Designing an antibody against GrpE

The target is protein GrpE from Ligilactobacillus equi: MTDKYYRAEAEMANMTKRMKKEQEQILKYQGQDLIKEILPSLDNLNRALEIEVDDEASVQLKKGVEMVASGVENALKNHHVEKIASLGEKFDPTKHQAVQSVPVEDGQEADTIVQVFQDGYMLKDRVLRPAMVVVAQ

The starting antibody Fv, numbered sequentially along each chain, is: VH: QVQLVQSGAEVAKPGTSVKLSCKASGYSFNKREFQWVKQRPGQGLEWIGTIDLGKGTTGYAQKFQGKATLTADKSSKTVYMHLSSLASEDSAVYYCARNNAKPTRAPAYWGQGTSVTVSS VL: DIVMTQSHLSMSTSLGDPVSITCKASQDVLMAVAWYQQKPGQSPRRLIYSALIRDIGVPDRFTGSGAGTDFTFTISSVQAEDLAVYYCQQVNSDTLTFGGGTKLEIK

In silico complex, binder last:
């Protein structure tokens, strides 16, 4: 009788520990699905900034787009979402995706990222999406 | 706004040559890569070659080596393609195209095309 | 030169239906593939580059996928204005070759 009681208590304690750990993981990465859905819109803002303009009205509009993109990035940073360091870094397949390669030049180390096609993002220590990059090889 | 304006239609006799032009608007002409693309009537796109003004290099498809020569004039922001020894198979629309500021070589901006007709 | 093969020269579909167009490279081109739309009498328009990146102003119904040698371009719900020829192009080599094109016809 006493032995059966202590086994039930141990099982309940183990279940409670597992549930608390699972809850902590959910809270730690809360909002990741929303962030993943916002990233394509941020990419579109950055692509709009690629448009070459030479008239004053278009330059002012482009400045406004740049401010919006920066504001979104700052809001993401305030919620622990940061760009993956890419340009000039060594290629890391857990964080980067090679979309194109170019020959190594001018004493440049092999597997160095020379261009970024699309930024990657991390939420805390989790990769939400890799950066799409050009690698020197 | 980037625009590529190509020279007008050409009619030429077999064995002669033609020089097509493609005038670019906007800034950064000296940093861009231009491509030339052939399209015969009712047929697909065929890459001829590229001129990379940033690196100062040219490249050609094997089929067009010796046929096409790409040059540029920085002061007029114009790219040229010279086609030699014209034959009936050279009758086509020729496009010039340019990449944008991002690293992809796939062209984002296309000219209106220049029709070349080779007739005896 | 790298050969880009589009296996279907033409495809017929109904408005609102999905369609997928394929492109196969003769060797590994990573993700350095672009997709172009050419409507009758017009210059080509780039829709997708780096296999999956949609240009600004291109509708969400156009998507691209693939890596290595096998690439797919998909229109999720075909519209009347999508009548065109679609080309792939690889840009991971010294030559920048196009596929033969796939003509999309609307029933």

All structures and binding effects here are computed rather than measured.

The first design swaps light-chain I53→R and N92→T. The isoleucine rests against target R47 and M132, and the asparagine hydrogen-bonds to the backbone of target S101. Is predicted binding better, worse or tied with the start? Far worse. No reliable pose emerges, so the cause is uncertain, though an arginine beside target R47 could bring charge repulsion. The starting antibody remains the current lead.

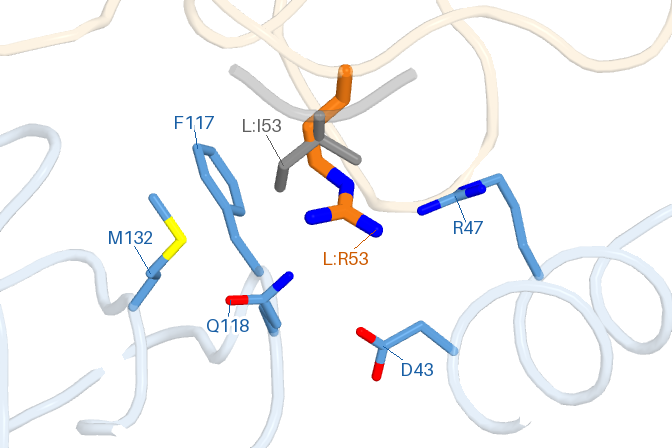
Light-chain I53→R near target R47 and M132, with the old side chain gray, the new one orange and target residues blue. In every panel, a dashed line is a polar contact in that particular model; the text counts only contacts that most of the models share.

Heavy-chain R105 only grazes target Q100. Does R105→K lose affinity? No, predicted affinity is preserved. Lysine grazes the same residue, and although heavy-chain P103 slips off target F117, either positive side chain seems acceptable here. Ties are not carried forward.

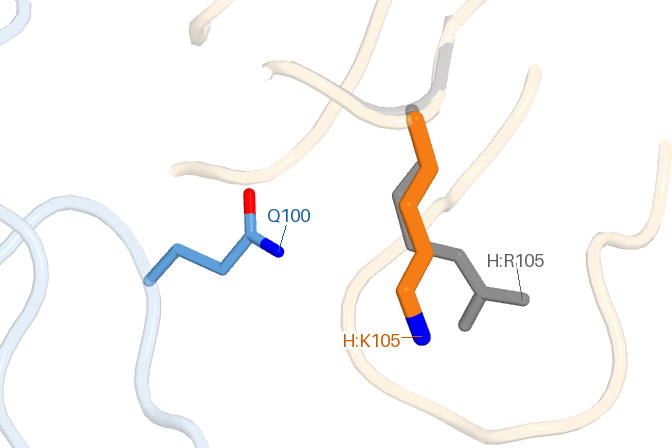
Heavy-chain R105→K beside target Q100.

Heavy-chain N100 brushes target E50, while heavy-chain K102 forms a salt bridge with it. Do N100→A and K102→N improve binding? No, modelled binding is on a par with the current lead. Alanine makes no lasting contact and the new asparagine hardly reaches E50, suggesting that this particular salt bridge contributes little.

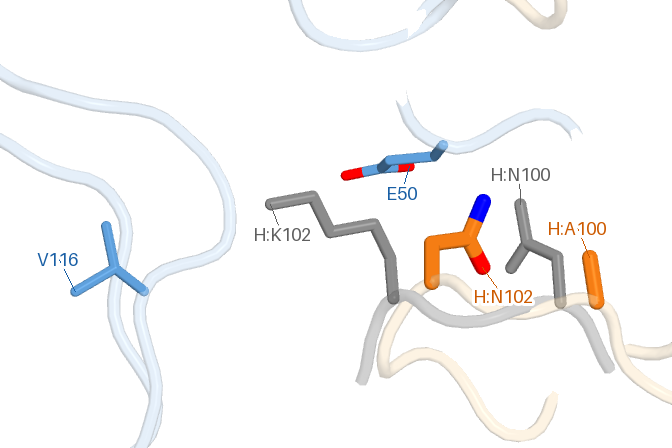
Heavy-chain N100→A and K102→N with target E50 and V116.

Heavy-chain N100→Q changes that same glancing contact, and comes with light-chain L52→Q, whose leucine lies against target M132. Is binding tightened or loosened? Seemingly neither, the prediction says. The heavy-chain glutamine finds no steady partner, while the light-chain one still meets M132, so that contact apparently tolerates a polar side chain.

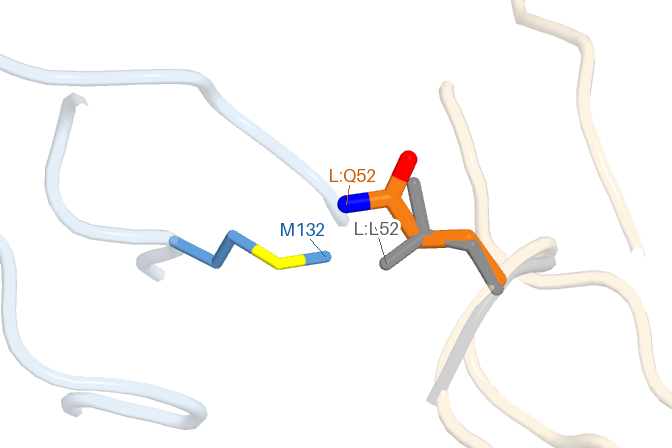
Light-chain L52→Q beside target M132.

Heavy-chain P103, in CDR-H3, sits against target Q115 and F117. Would P103→Y outcompete the current lead? Yes, plausibly, and by a large predicted margin, so it becomes the current lead. Tyrosine packs against target V102, V114, Q115 and V134, hydrogen-bonds to Q108, and makes backbone hydrogen bonds with Q100 and Q115. Elsewhere, heavy-chain S28 bonds to target E52, and heavy-chain K55 and K102 form salt bridges with target E105. The broad ring probably suits the hydrophobic valines on the target's strands, and removing proline also frees a backbone NH for bonding.

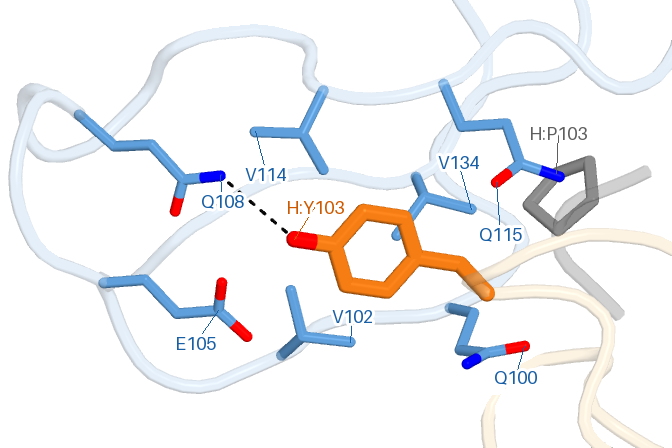
Heavy-chain P103→Y among target V102, Q108, V114, Q115 and V134.

Two heavy-chain residues hold target E52, Y27 by packing and R98 by a salt bridge. How does a design with Y27→L and R98→L stack up? Far behind the current lead in predicted binding. L27 scarcely reaches E52, L98 has no stable contact, and heavy-chain V2 loses its contact there too. Leucines probably serve this acidic loop residue poorly, though the two effects cannot be separated.

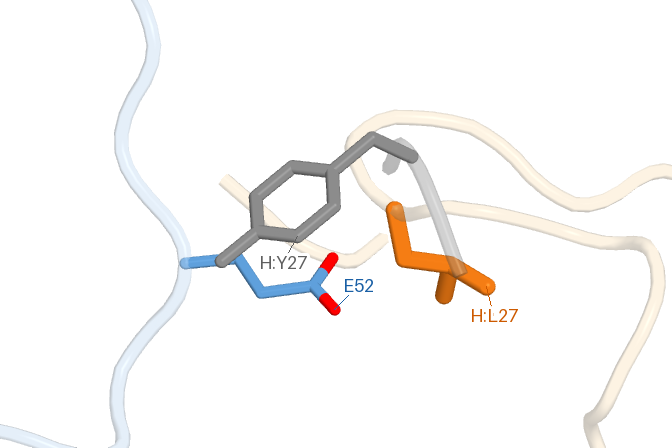
Heavy-chain Y27→L beside target E52, with the old binder laid onto the new pose.

Heavy-chain G26 skims target E52, and heavy-chain Y103 covers the target's valine patch. Is G26→A with Y103→Q better, worse or a tie? Worse, as computed. Alanine has no steady contact. Glutamine keeps a backbone bond to target Q115 and bonds to target E50, but leaves the valines. That lost packing is a likely cause, although the glycine swap may contribute.

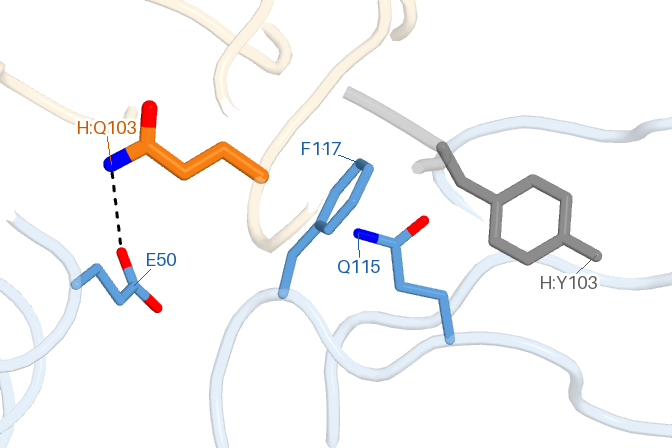
Heavy-chain Y103→Q with target E50, Q115 and F117, the old binder laid onto the new pose.

Heavy-chain A101 just reaches target Q115, while light-chain L30 lies along target V99, Q100 and S101. Does a design with A101→R and L30→I lose affinity? No, it gains predicted affinity, and both swaps join the current lead. Arginine forms a salt bridge with target E50, packs against E50 and Q115, and bonds to the backbone of V116. Isoleucine keeps leucine's partners, and light-chain S50 gains contact with target V99. The arginine's reach from helix to strand looks the likelier explanation, but this pair alone cannot establish that.

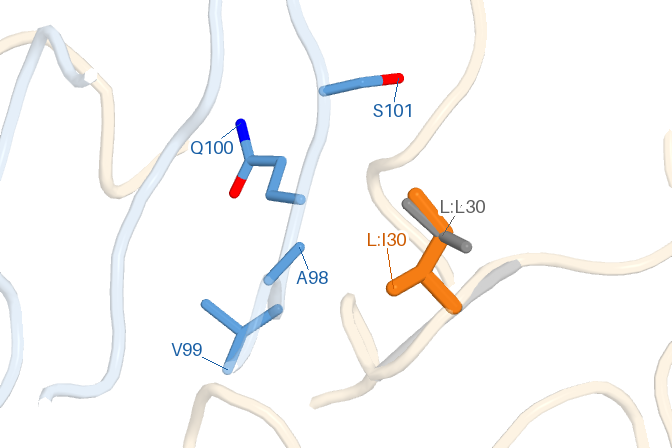
Light-chain L30→I along target V99, Q100 and S101.

Heavy-chain Y103 still covers the valines and now bonds to target E105 as well as Q108. Does Y103→Q on its own improve binding? No, predicted binding declines sharply. Glutamine makes only a hydrogen bond to target E50, and heavy-chain Y27 and S28 lose their bonds to target E52. This isolates the tyrosine's value, and suggests that a smaller polar side chain cannot replace its packing.

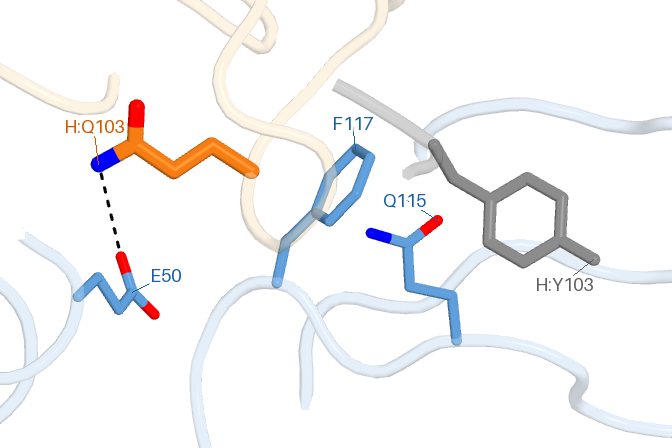
Heavy-chain Y103→Q near target E50, Q115 and F117, with the old binder overlaid on the new pose.

Heavy-chain R101→A removes the arginine linking target E50 and V116, while light-chain T95→P changes a CDR-L3 residue with no steady target contact. Is binding tightened or loosened? Greatly loosened, by the look of the prediction. Neither new residue engages the target, and light-chain S50 leaves target V99. Losing the arginine is the simplest explanation, though proline could also distort its own loop.

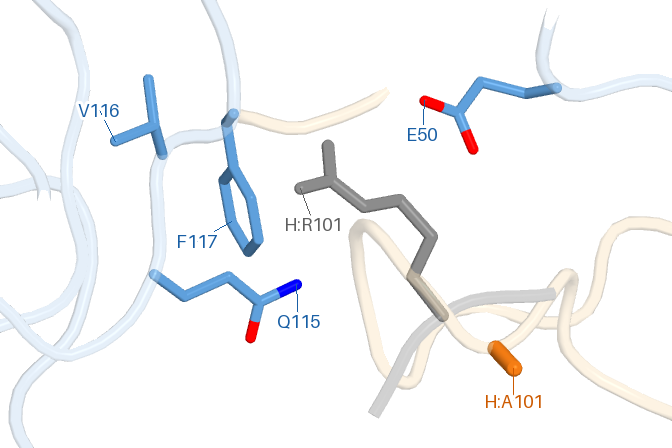
Heavy-chain R101→A with target E50, Q115, V116 and F117.

Heavy-chain R101→T replaces that same linking arginine and nothing else. Would it outcompete the current lead? No, it is predicted to lose by a wide margin. There is no dependable pose from which to read contacts, but threonine is short and uncharged, and presumably can neither span the gap nor form the salt bridge.

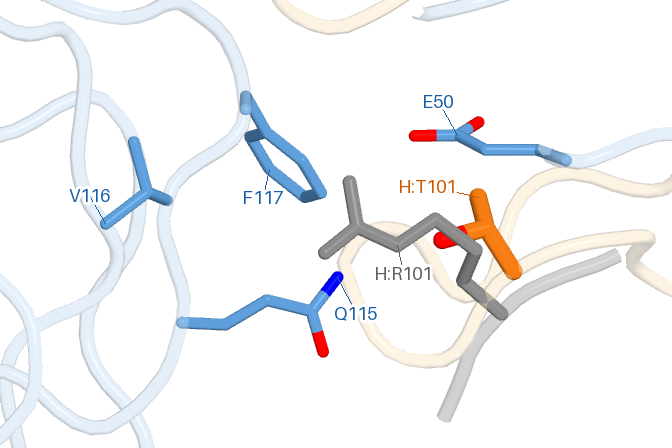
Heavy-chain R101→T near target E50 and V116, with the variant laid onto the earlier design's pose.

Heavy-chain T104 leans on target F117, and light-chain N92 bonds to the backbone of target S101. How do T104→L and N92→Q stack up against the current lead? Ahead of it in modelled binding, so both are carried forward. Leucine stays on F117, while glutamine keeps the backbone bond and adds another to S101. Heavy-chain R101 shifts its packing from target Q115 to F117, and heavy-chain K102 trades its salt bridge with target E105 for a backbone bond to Q115. A greasier partner for phenylalanine and a longer reach toward serine may both help.

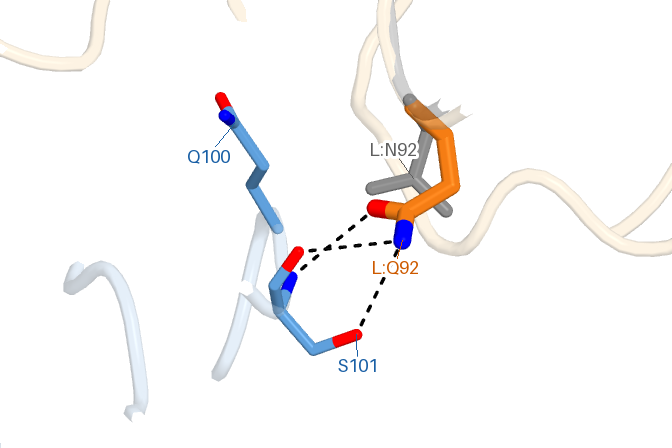
Light-chain N92→Q beside target Q100 and S101.

Heavy-chain R98 pairs with target E52, and heavy-chain Y103 spans the valine patch. Is R98→D with Y103→L better, worse or a tie? The prediction is worse. Aspartate makes no lasting contact, and leucine retains only the backbone bond to target Q100. An acid is probably a poor neighbour for E52, and leucine, though hydrophobic, may be too short for the valines. Either could explain the drop.

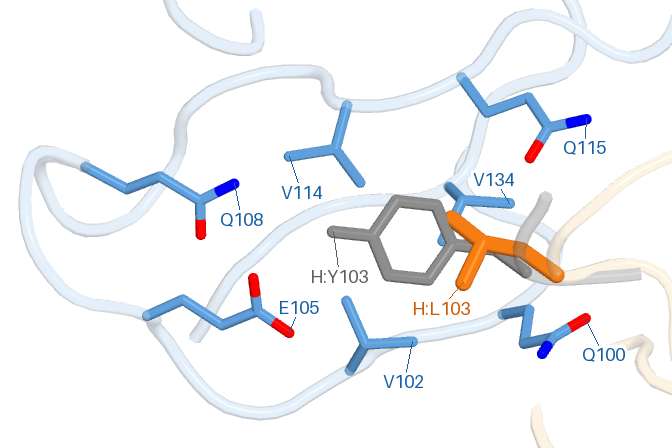
Heavy-chain Y103→L with target Q100, V102, V114 and V134.

Heavy-chain Y103→W changes the ring over those valines, and light-chain L52→V shortens the residue touching target M132. Does this design lose affinity? No, affinity is expected to be preserved. Tryptophan covers all three valines without tyrosine's bonds to target E105 and Q108, and light-chain V52 still meets M132. Aromatic packing therefore seems more important than the hydroxyl. The current lead stays.

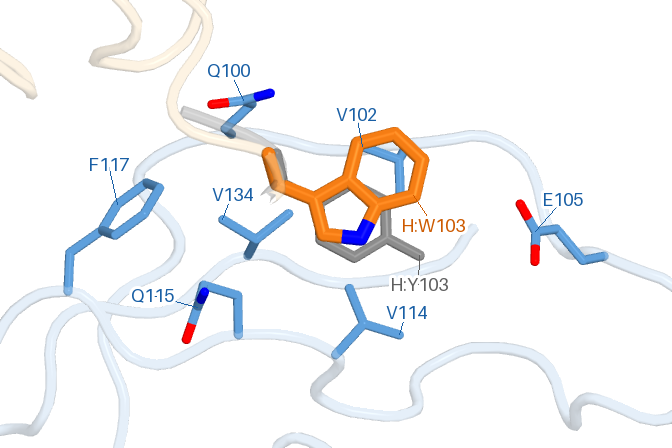
Heavy-chain Y103→W among target V102, V114, Q115 and V134.

Heavy-chain R101 engages target E50, V116 and F117, while light-chain I56 rests on target R47 and A48. Do R101→K and I56→V improve binding? No, computed binding is about level, and neither is kept. Lysine preserves the E50 salt bridge, the V116 backbone bond and the F117 packing, while valine holds only R47. Unlike alanine or threonine, lysine appears to have the length and charge that heavy-chain position 101 needs.

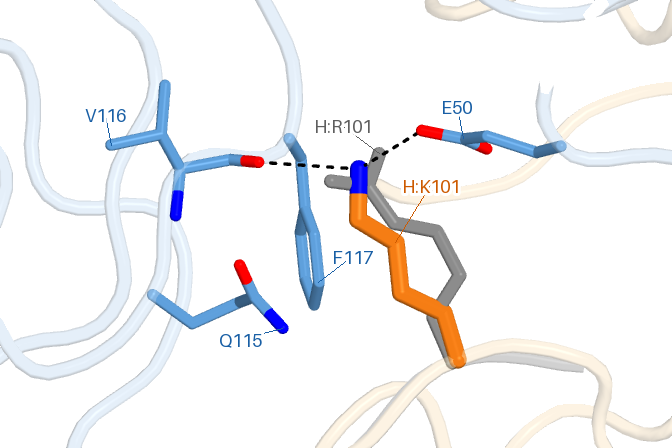
Heavy-chain R101→K with target E50, Q115, V116 and F117.

Heavy-chain K55 forms a salt bridge with target E105, and light-chain L52 touches target M132. With K55→L and L52→N, is binding tightened or loosened? Much loosened, according to the prediction, with no trustworthy pose to explain why. Designs with glutamine or valine at light-chain 52 hold level, which casts suspicion on the lost lysine charge, but short, polar asparagine could also be responsible.

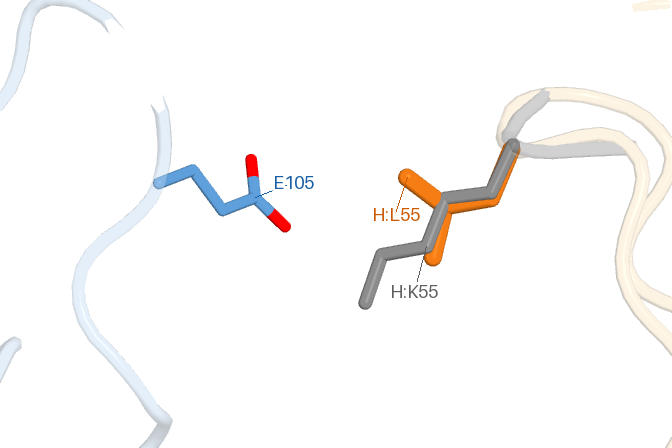
Heavy-chain K55→L beside target E105, with the variant laid onto the earlier design's pose.

The best design overall carries heavy-chain A101→R, P103→Y and T104→L with light-chain L30→I and N92→Q. It is predicted to bind far better than the start, with a confidently modelled interface.

Its sequence is: VH: QVQLVQSGAEVAKPGTSVKLSCKASGYSFNKREFQWVKQRPGQGLEWIGTIDLGKGTTGYAQKFQGKATLTADKSSKTVYMHLSSLASEDSAVYYCARNNRKYLRAPAYWGQGTSVTVSS VL: DIVMTQSHLSMSTSLGDPVSITCKASQDVIMAVAWYQQKPGQSPRRLIYSALIRDIGVPDRFTGSGAGTDFTFTISSVQAEDLAVYYCQQVQSDTLTFGGGTKLEIK

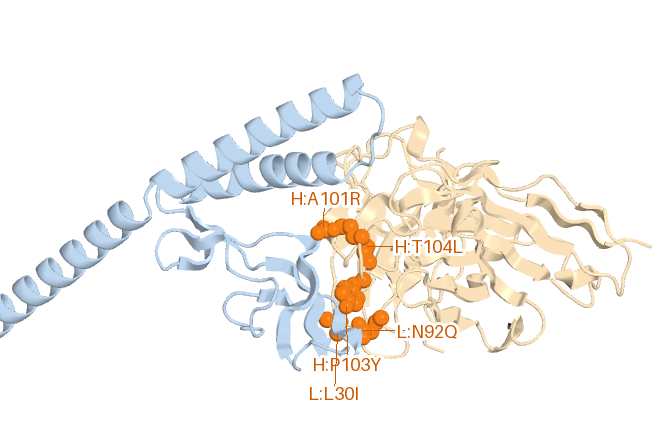
The whole final complex, with the target pale blue, the binder pale orange and side chains that differ from the start as orange spheres.

Against GrpE, the predictions most clearly favor two features in CDR-H3. One is a large aromatic at heavy-chain 103, tyrosine or tryptophan, covering target V102, V114 and V134. The other is a long positive side chain at heavy-chain 101, arginine or lysine, joining target E50 to the backbone of V116.

With less certainty, since the evidence comes from paired swaps, they favor positive charges at heavy-chain 98 and 55 facing target E52 and E105, and tyrosine at heavy-chain 27. They also lean toward hydrophobic residues at heavy-chain 104 and light-chain 53 around target F117 and M132, and glutamine at light-chain 92 for target S101. Light-chain 30 to 32 complete the modelled interface through packing and backbone bonds around target V99. The swaps to avoid are those that shorten heavy-chain 101, remove the aromatic ring at heavy-chain 103, strip the positive partners from target E52 or E105, or perhaps place a positive charge beside target R47.